Fitting a nanobody to a Flavobacteriaceae epimerase/dehydratase domain

The chemical problem at this site was to cover a greasy surface without mismatching the charges around it. The target, an NAD-dependent epimerase/dehydratase domain-containing protein from unclassified Flavobacteriaceae, presented valine, leucine and isoleucine side chains along a helix and a neighboring strand, bordered by lysine, arginine and aspartate. The strand also offered backbone groups for hydrogen bonding.

Target sequence: MSIPTVIVRLGGLIGKDRNPIYHLQKKIIKNPNGKINFIHKDDAVNGISTLVTNKEVNGLFNLVSPDHPTRKSYYNYVSKKYNLKDPKFENGEKIVRIINGEKITRVTKFNYSVDNLLI

Starting nanobody: QVQLVESGGGLVQAGGSLKVSCAASGRTSSIFITAWFRQAPGKEREFVSGIFWNGRTLYADSVKGRFTISRDNTKNTVSLQMDSLKPEDTAVYYCAAFGPTATGDDETWLSFYWGQGTQVTVSS

Folding the sequences together gives this model.
Amino acid sequence: MSIPTVIVRLGGLIGKDRNPIYHLQKKIIKNPNGKINFIHKDDAVNGISTLVTNKEVNGLFNLVSPDHPTRKSYYNYVSKKYNLKDPKFENGEKIVRIINGEKITRVTKFNYSVDNLLI
Amino acid sequence: QVQLVESGGGLVQAGGSLKVSCAASGRTSSIFITAWFRQAPGKEREFVSGIFWNGRTLYADSVKGRFTISRDNTKNTVSLQMDSLKPEDTAVYYCAAFGPTATGDDETWLSFYWGQGTQVTVSS
């Protein structure tokens, strides 16, 4: 008899009143060419709902939006959107790899509803 | 990092009601969903009901309209009110919290923390 053994790697959570930009306001943001691995809180709720209620799926799932803008593009966009000061960036050599969140969409009926993070 | 303690189980006649409660301690602010599962002898542990941090609720089809999940944030408790109980509801009821298992500043990994369970027995 199996016990539910779902493990989820969650992207950085975003949504109304929740965004890393608020913690970065007085900081220099590193690695502007690195990729964003975020998830909107609505997709986190729906994805976790799908996984915890489905008896036939267990194991590791990434729950990360399919949209991966650069850190520079993303933080410039949300700073303007939220009427915050323009961010400052520090060049770096670290490249953050894309975290692939497709498995859940292949093995369940779940689909990401917030799949463009620059809107 | 989360401990869960169930209470309120017992013996009840069919058609009766019972309330089970789950008290959470430790790092409770990071829990995404608190849920009830149940396991009857010889069967798999199955989802019954859950409540997300934002108040959204879920119910298995077999309990909709009979069971109600609720949360008291001041007591860090989640309760399951079980009405119109049937003998097939007999099971060990487990509280589960889905939340961070290891605190990596760079990564968030979520899985279940489990309580020890409380027996609910519904007699004919």
């Amino acid at each position: 008899m199996s016990i539910p053994t779902v493990i989820v790697r969650l992207g950085g959570l975003i949504g109304k009143d929740r965004n890393p930009i608020y913690h970065l306001q007085k900081k220099i943001i590193k690695n502007p060419n690195g990729k964003i691995n975020f998830i909107h809180k609505d997709d986190a709720v729906n994805g976790i709902s799908t996984l915890v209620t489905n008896k036939e799926v267990n194991g590791l799932f990434n729950l990360v939006s399919p949209d991966h803008p650069t850190r520079k593009s993303y933080y410039n966009y949300v700073s303007k959107k939220y009427n915050l000061k323009d961010p400052k960036f520090e060049n770096g050599e670290k490249i953050v790899r894309i975290i692939n969140g497709e498995k859940i969409t292949r093995v369940t009926k779940f689909n990401y509803s917030v799949d463009n993070l620059l809107i | 990092q989360v401990q869960l303690v169930e209470s309120g189980g017992g013996l009840v006649q069919a058609g009766g009601s019972l309330k089970v409660s789950c008290a959470a301690s430790g790092r409770t602010s990071s829990i995404f969903i608190t849920a009830w599962f149940r396991q009857a002898p010889g069967k798999e542990r199955e989802f019954v009901s859950g409540i997300f941090w934002n108040g959204r609720t879920l119910y298995a089809d077999s309990v909709k309209g009979r069971f109600t999940i609720s949360r008291d944030n001041t007591k860090n408790t989640v309760s399951l009110q079980m009405d119109s109980l049937k003998p097939e509801d007999t099971a060990v009821y487990y509280c589960a919290a889905f939340g961070p298992t290891a605190t990596g500043d760079d990564e968030t990994w979520l899985s279940f923390y489990w309580g020890q369970g409380t027996q609910v027995t519904v007699s004919s």

All the structures and binding outcomes here came from computation, and none was measured. Numbering runs sequentially along each chain, without an antibody scheme. A script made each variant by changing the template, the best nanobody up to that point.

The first variant combined N54D in CDR2 with F98L in CDR3. Asn54 had grazed target Val45, while Phe98 lay against target Val6, Val8 and Ile48. In a word, predicted binding was better, and this became the template. Leu98 kept only Ile48, and Asp54 stayed peripheral. Binder Trp53 gained target Leu13, and binder Arg56 traded a hydrogen bond to target Asn46 for a salt bridge to target Asp42. The smaller leucine may have let the loops settle, though neither change was tested alone.

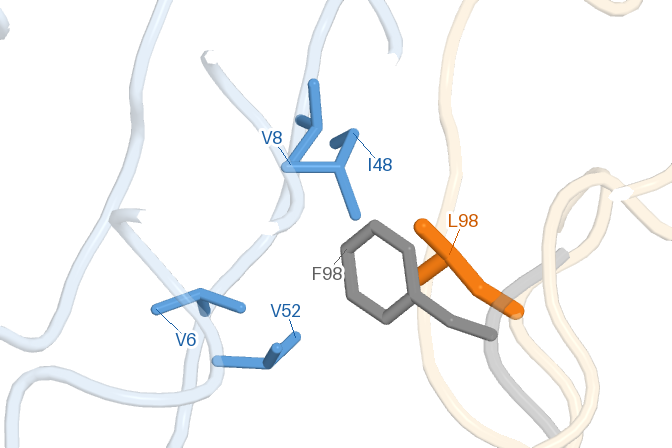
F98L beside target Val6, Val8, Ile48 and Val52, with the old side chain gray, the new one orange and target residues blue. Each close-up shows one of several predicted models, with close polar atoms joined by dashes; the text follows the consensus of the predictions, so the two can differ.

D54E came with L110I. Asp54 sat at the edge of target Val45, and CDR3 Leu110 touched target Leu10 while bonding to the Val8 backbone. Introduced into the binder, the pair compromised predicted affinity. Glu54 reached Val45 more fully, and Ile110 kept the backbone bond but shifted its packing from Leu10 to Val8. Branching so near the backbone may have fitted poorly, although Glu54 could also have been responsible.

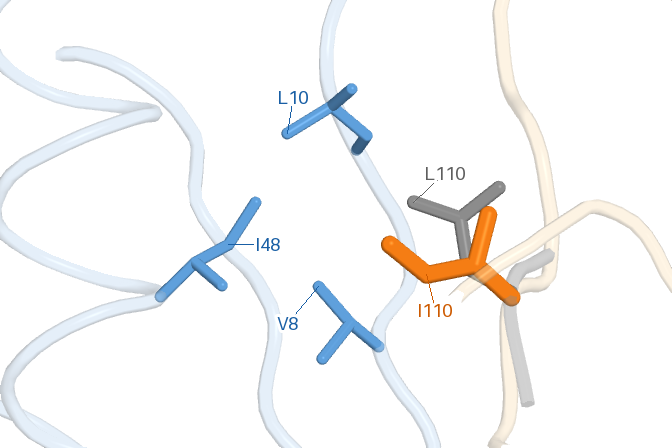
L110I near target Val8, Leu10 and Ile48.

F52A and R56N both altered CDR2, where Phe52 covered target Val45 and Ile48, and Arg56 met target Asp42 and Val45, close to the like-charged Lys41. With both present, the modelled hold on the target loosened greatly. Ala52 reached only Val45, and Asn56 lost the salt bridge, though binder Asp54 found target Lys41. Removing a ring from the hydrophobic helix face seemed the likelier cost.

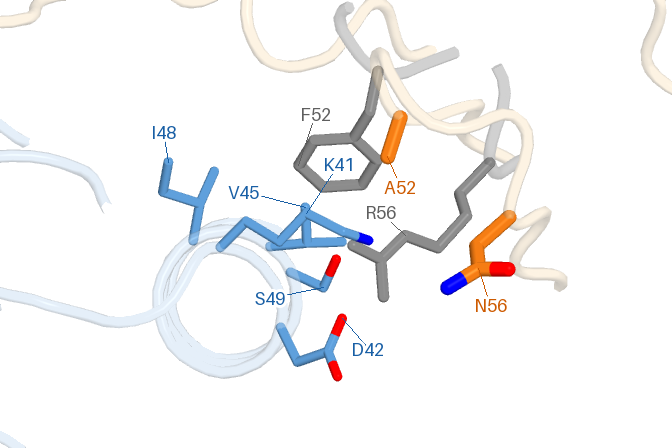
F52A and R56N opposite target Lys41, Asp42, Val45, Ile48 and Ser49.

T101Y and S111R fell in CDR3. Thr101 had no lasting contact, and Ser111 only brushed target Val6 and Ile7. Owing to these changes, the modelled complex strengthened, and both were carried into the template. Tyr101 rested on Ile7, taking over from binder Trp109, while Arg111 merely skimmed Val6. Binder Asp105 also reached target Lys94. Covering the strand with a ring was a plausible benefit, but the credit could not be divided.

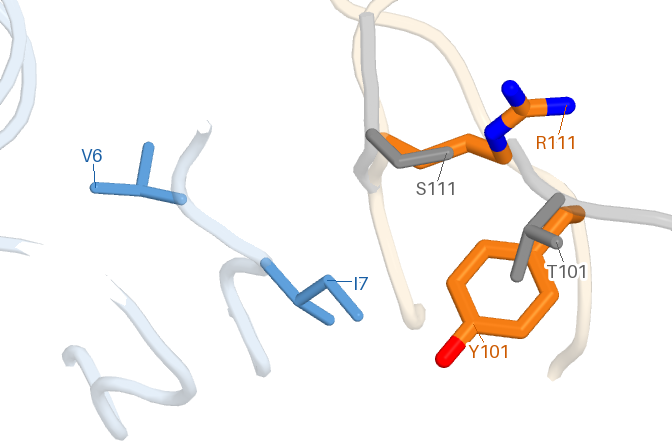
T101Y and S111R alongside target Val6 and Ile7.

T108V and L110M were examined together. Thr108 bonded to the target Leu10 backbone, and Leu110 to that of Val8, with its side chain against both residues. Predicted binding was essentially unaffected, so the template stayed. Both backbone bonds survived, Val108 added contact with Leu10, and Met110 reproduced the leucine's packing. Strand pairing depends on main-chain atoms, which probably explained the tolerance.

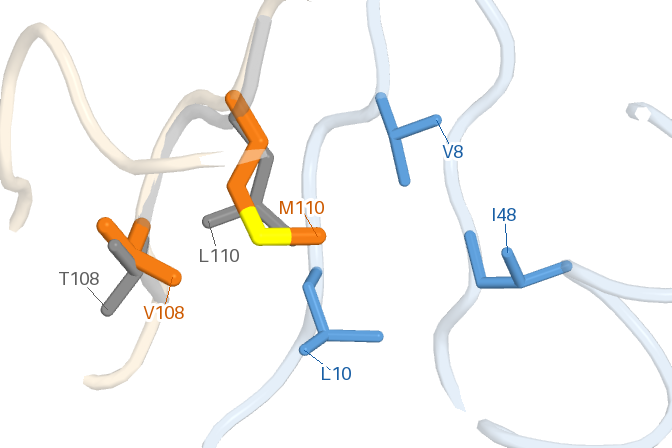
T108V and L110M by target Val8, Leu10 and Ile48.

R56T and D105G replaced charged residues, Arg56 having paired with target Asp42 and Asp105 with target Lys94. Of template and variant, neither was clearly the better predicted binder. Thr56 only grazed target Val45, and Gly105 made no steady contact. The lost salt bridges apparently mattered little, as often happens where water competes for the charges.

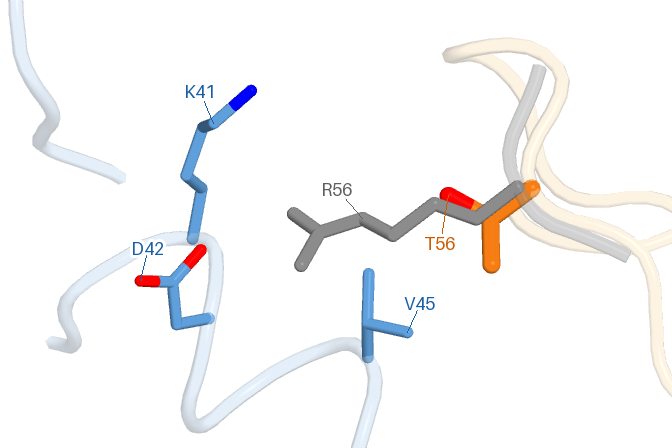
R56T near target Lys41, Asp42 and Val45.

F52M and L110F exchanged one hydrophobe for another at each position. Phe52 lay across target Val45, Ile48 and Ser49, and Leu110 against target Val8 and Leu10. The computed verdict was much worse. Met52 nevertheless kept the same partners, and Phe110 retained its backbone bond and Leu10, losing its packing with Val8. Contacts alone hardly explained so large a drop; the helix may have needed a flat ring, or the strand may have lacked room for one.

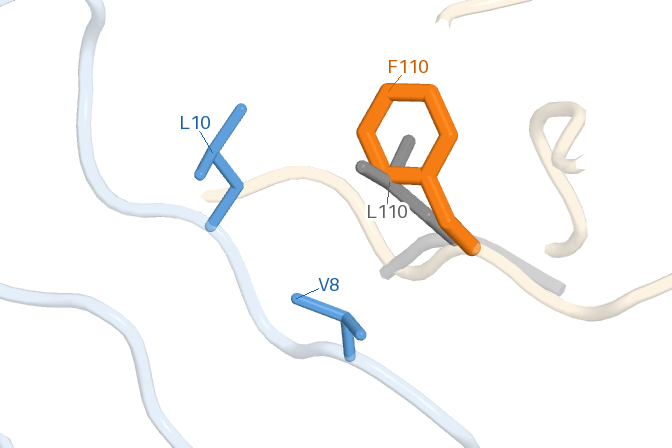
L110F against target Val8 and Leu10.

F32Y was paired with R56Q. In CDR1, Phe32 touched target Leu10 and Leu13, while Arg56 bridged to target Asp42. The pair left predicted affinity about where it was. Tyr32 kept Leu10 but lost Leu13, and Gln56 skimmed target Lys41 and Val45. A salt bridge between binder Asp54 and Lys41 may have offset these losses.

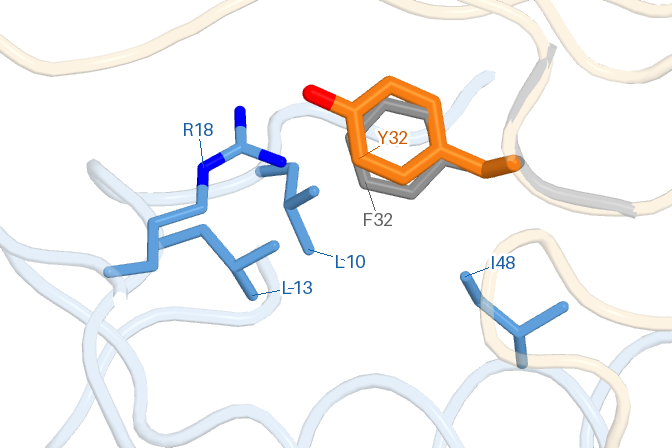
F32Y among target Leu10, Leu13, Arg18 and Ile48.

L58V accompanied D106E. CDR2 Leu58 rested on target Ser49 and Thr53, and CDR3 Asp106 bonded to the backbone of target Gly12 and Asn37 while touching Phe38. With these in place, the binder's grip was predicted to hold. Val58 drew back from the helix, while Glu106 preserved both bonds and reached target Arg71. Either acid seemed to suit this polar spot, though a gain there could have masked a loss at 58.

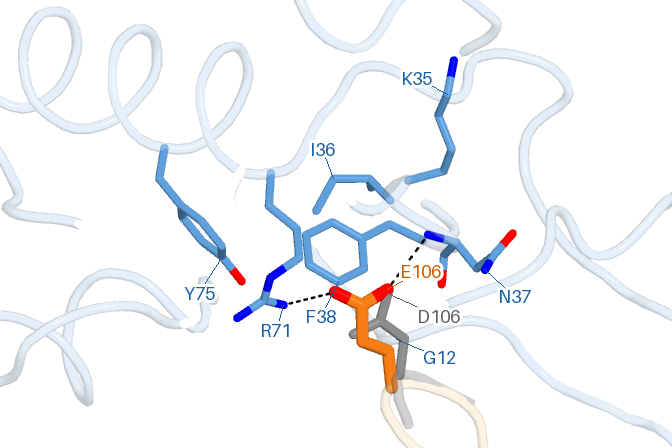
D106E near target Gly12, Asn37, Phe38 and Arg71.

F52Y and R56L returned to the helix, where Phe52 covered target Val45, Ile48 and Ser49 and Arg56 paired with target Asp42. The modelled complex stayed about as strong as before. Tyr52 kept its packing with Val45 and Ile48 and added hydrogen bonds to Ser49 and the helix backbone, while Leu56 made little contact. Set beside the alanine and methionine variants, this suggested that the ring was what counted at 52.

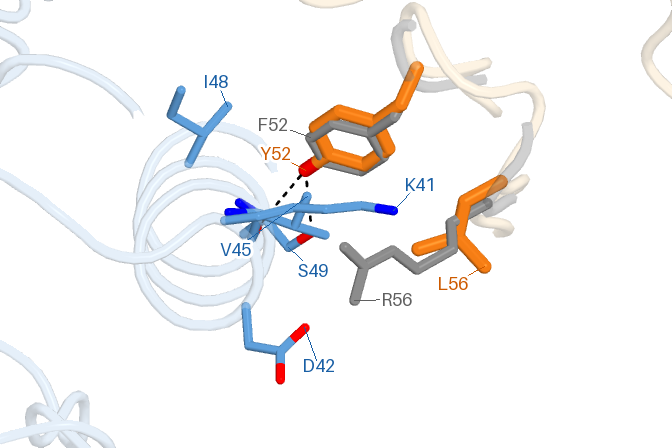
F52Y and R56L facing target Asp42, Val45, Ile48 and Ser49.

R56G and W109I were tried next. Arg56 touched target Asp42 and Val45, and CDR3 Trp109 lay against target Arg9 and Leu60. Predicted binding was diminished. Gly56 lost contact, Ile109 kept only Arg9, and binder Tyr101 left target Ile7. Reduced coverage of the strand could have been the cause, as could a more flexible CDR2.

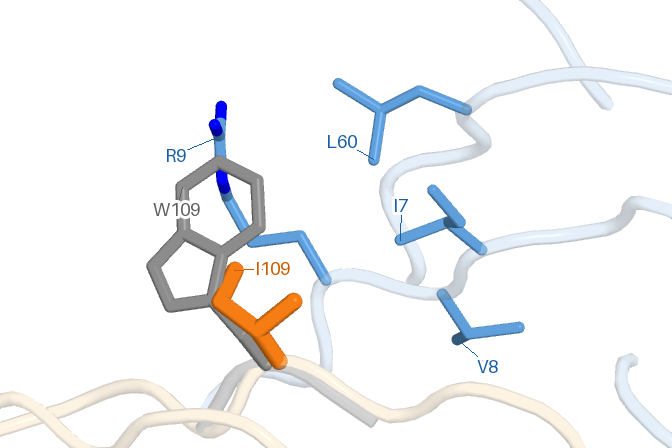
W109I by target Ile7, Arg9 and Leu60.

Y101E and F112L each removed a CDR3 ring, Tyr101 from target Ile7 and Phe112 from target Val52. Of template and variant, the better predicted binder was the template. Glu101 scarcely met Ile7, and Leu112 left Val52, only brushing target Pro4 and Val6. Both changes gave up hydrophobic contact, so either might have accounted for the decline.

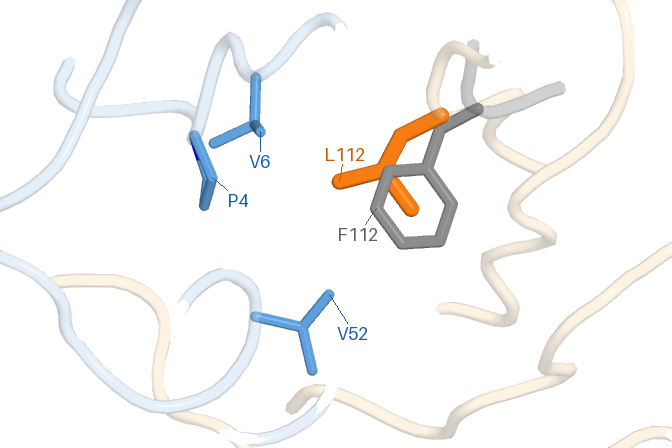
F112L near target Pro4, Val6 and Val52.

W53V was combined with D106R. CDR2 Trp53 spanned target Leu13, Lys41 and Val45, and Asp106 bonded to target Gly12 and Asn37. In a word, the prediction was worse. Val53 made no lasting contact, while Arg106 lost the hydrogen bonds and sat near target Arg71. Lost burial and charge repulsion were both reasonable explanations.

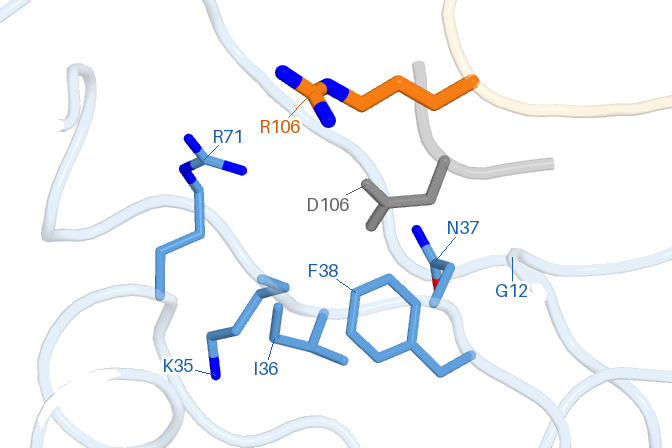
D106R near target Gly12, Asn37, Phe38 and Arg71.

I33L came with R56S. CDR1 Ile33 just reached target Ile48, and Arg56 paired with target Asp42. Introduced together, they roughly conserved predicted affinity. Leu33 met target Val52, Ser56 grazed target Val45, and binder Asp54 again paired with target Lys41. The arginine once more looked dispensable.

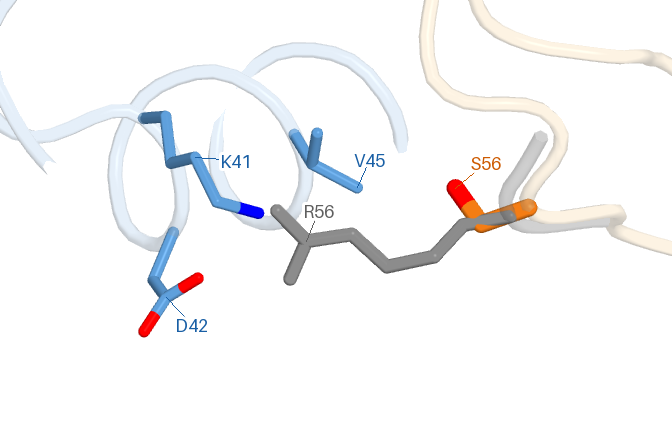
R56S opposite target Lys41, Asp42 and Val45.

R56K and L98G altered the arginine facing target Asp42 and the leucine resting on target Ile48. With both present, the modelled hold loosened sharply. Lys56 touched target Val45 without a salt bridge, and Gly98 made no steady contact. Since other variants had tolerated losing that bridge, I suspected the glycine, which could have left a cavity and made CDR3 floppier.

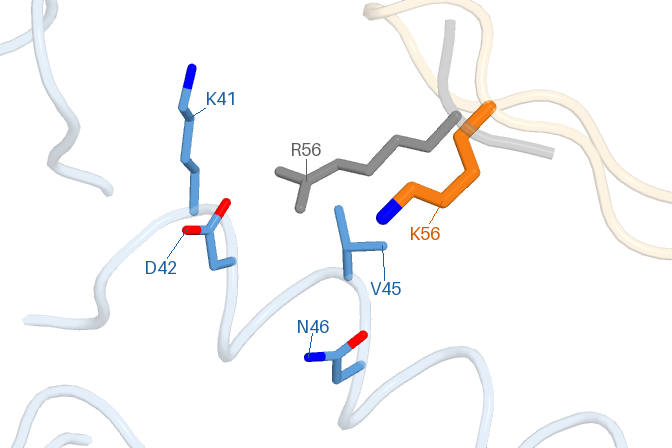
R56K near target Lys41, Asp42, Val45 and Asn46.

R56T reappeared with W109E, replacing the partner of target Asp42 and the ring over target Arg9 and Leu60. The modelled complex remained about as stable, and the template was kept. Thr56 only skimmed target Val45, while Glu109 lost Leu60 but touched target Ile7 and formed a salt bridge with Arg9. That pairing may have compensated for the missing ring in a way isoleucine could not.

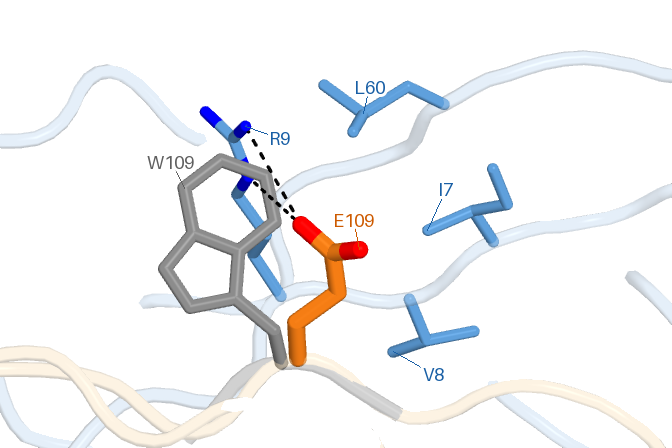
W109E by target Ile7, Arg9 and Leu60.

The best design overall carried N54D, F98L, T101Y and S111R. It was predicted to bind far better than the starting nanobody, with a confidently modelled interface.

Final nanobody: QVQLVESGGGLVQAGGSLKVSCAASGRTSSIFITAWFRQAPGKEREFVSGIFWDGRTLYADSVKGRFTISRDNTKNTVSLQMDSLKPEDTAVYYCAALGPYATGDDETWLRFYWGQGTQVTVSS

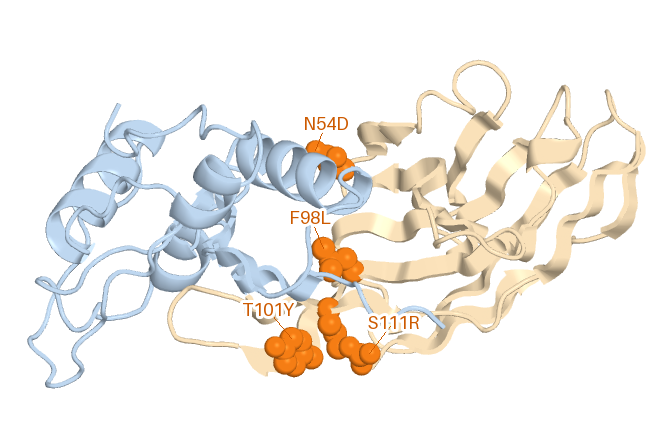
The whole final complex, with the target pale blue, the binder pale orange and side chains that differ from the start as orange spheres.

Because the changes came in pairs, the preferences at single positions remained inferences. Against the target helix, the predictions favored an aromatic residue at binder position 52, Phe or Tyr, over Val45 and Ile48, with Trp53 beside it, Leu98 against Ile48 and Phe112 against Val52. Along the target strand, they favored backbone pairing through binder residues 108 and 110, Leu or Met at 110, and Tyr101 over Ile7. Binder position 109 accepted either Trp or Glu against target Arg9, and 106 suited an acid near target Asn37 and Arg71. The salt bridges from binder positions 56 and 105 appeared optional.

The predictions argued against small side chains at binder positions 52, 53 and 98 and a positive charge at 106. Met at 52, Ile or Phe at 110, Ile at 109, Glu at 101 and Leu at 112 also appeared only in variants predicted to bind less well. Above all, the modelled target favored close-fitting hydrophobic cover of its helix and strand, with the backbone pairing left intact.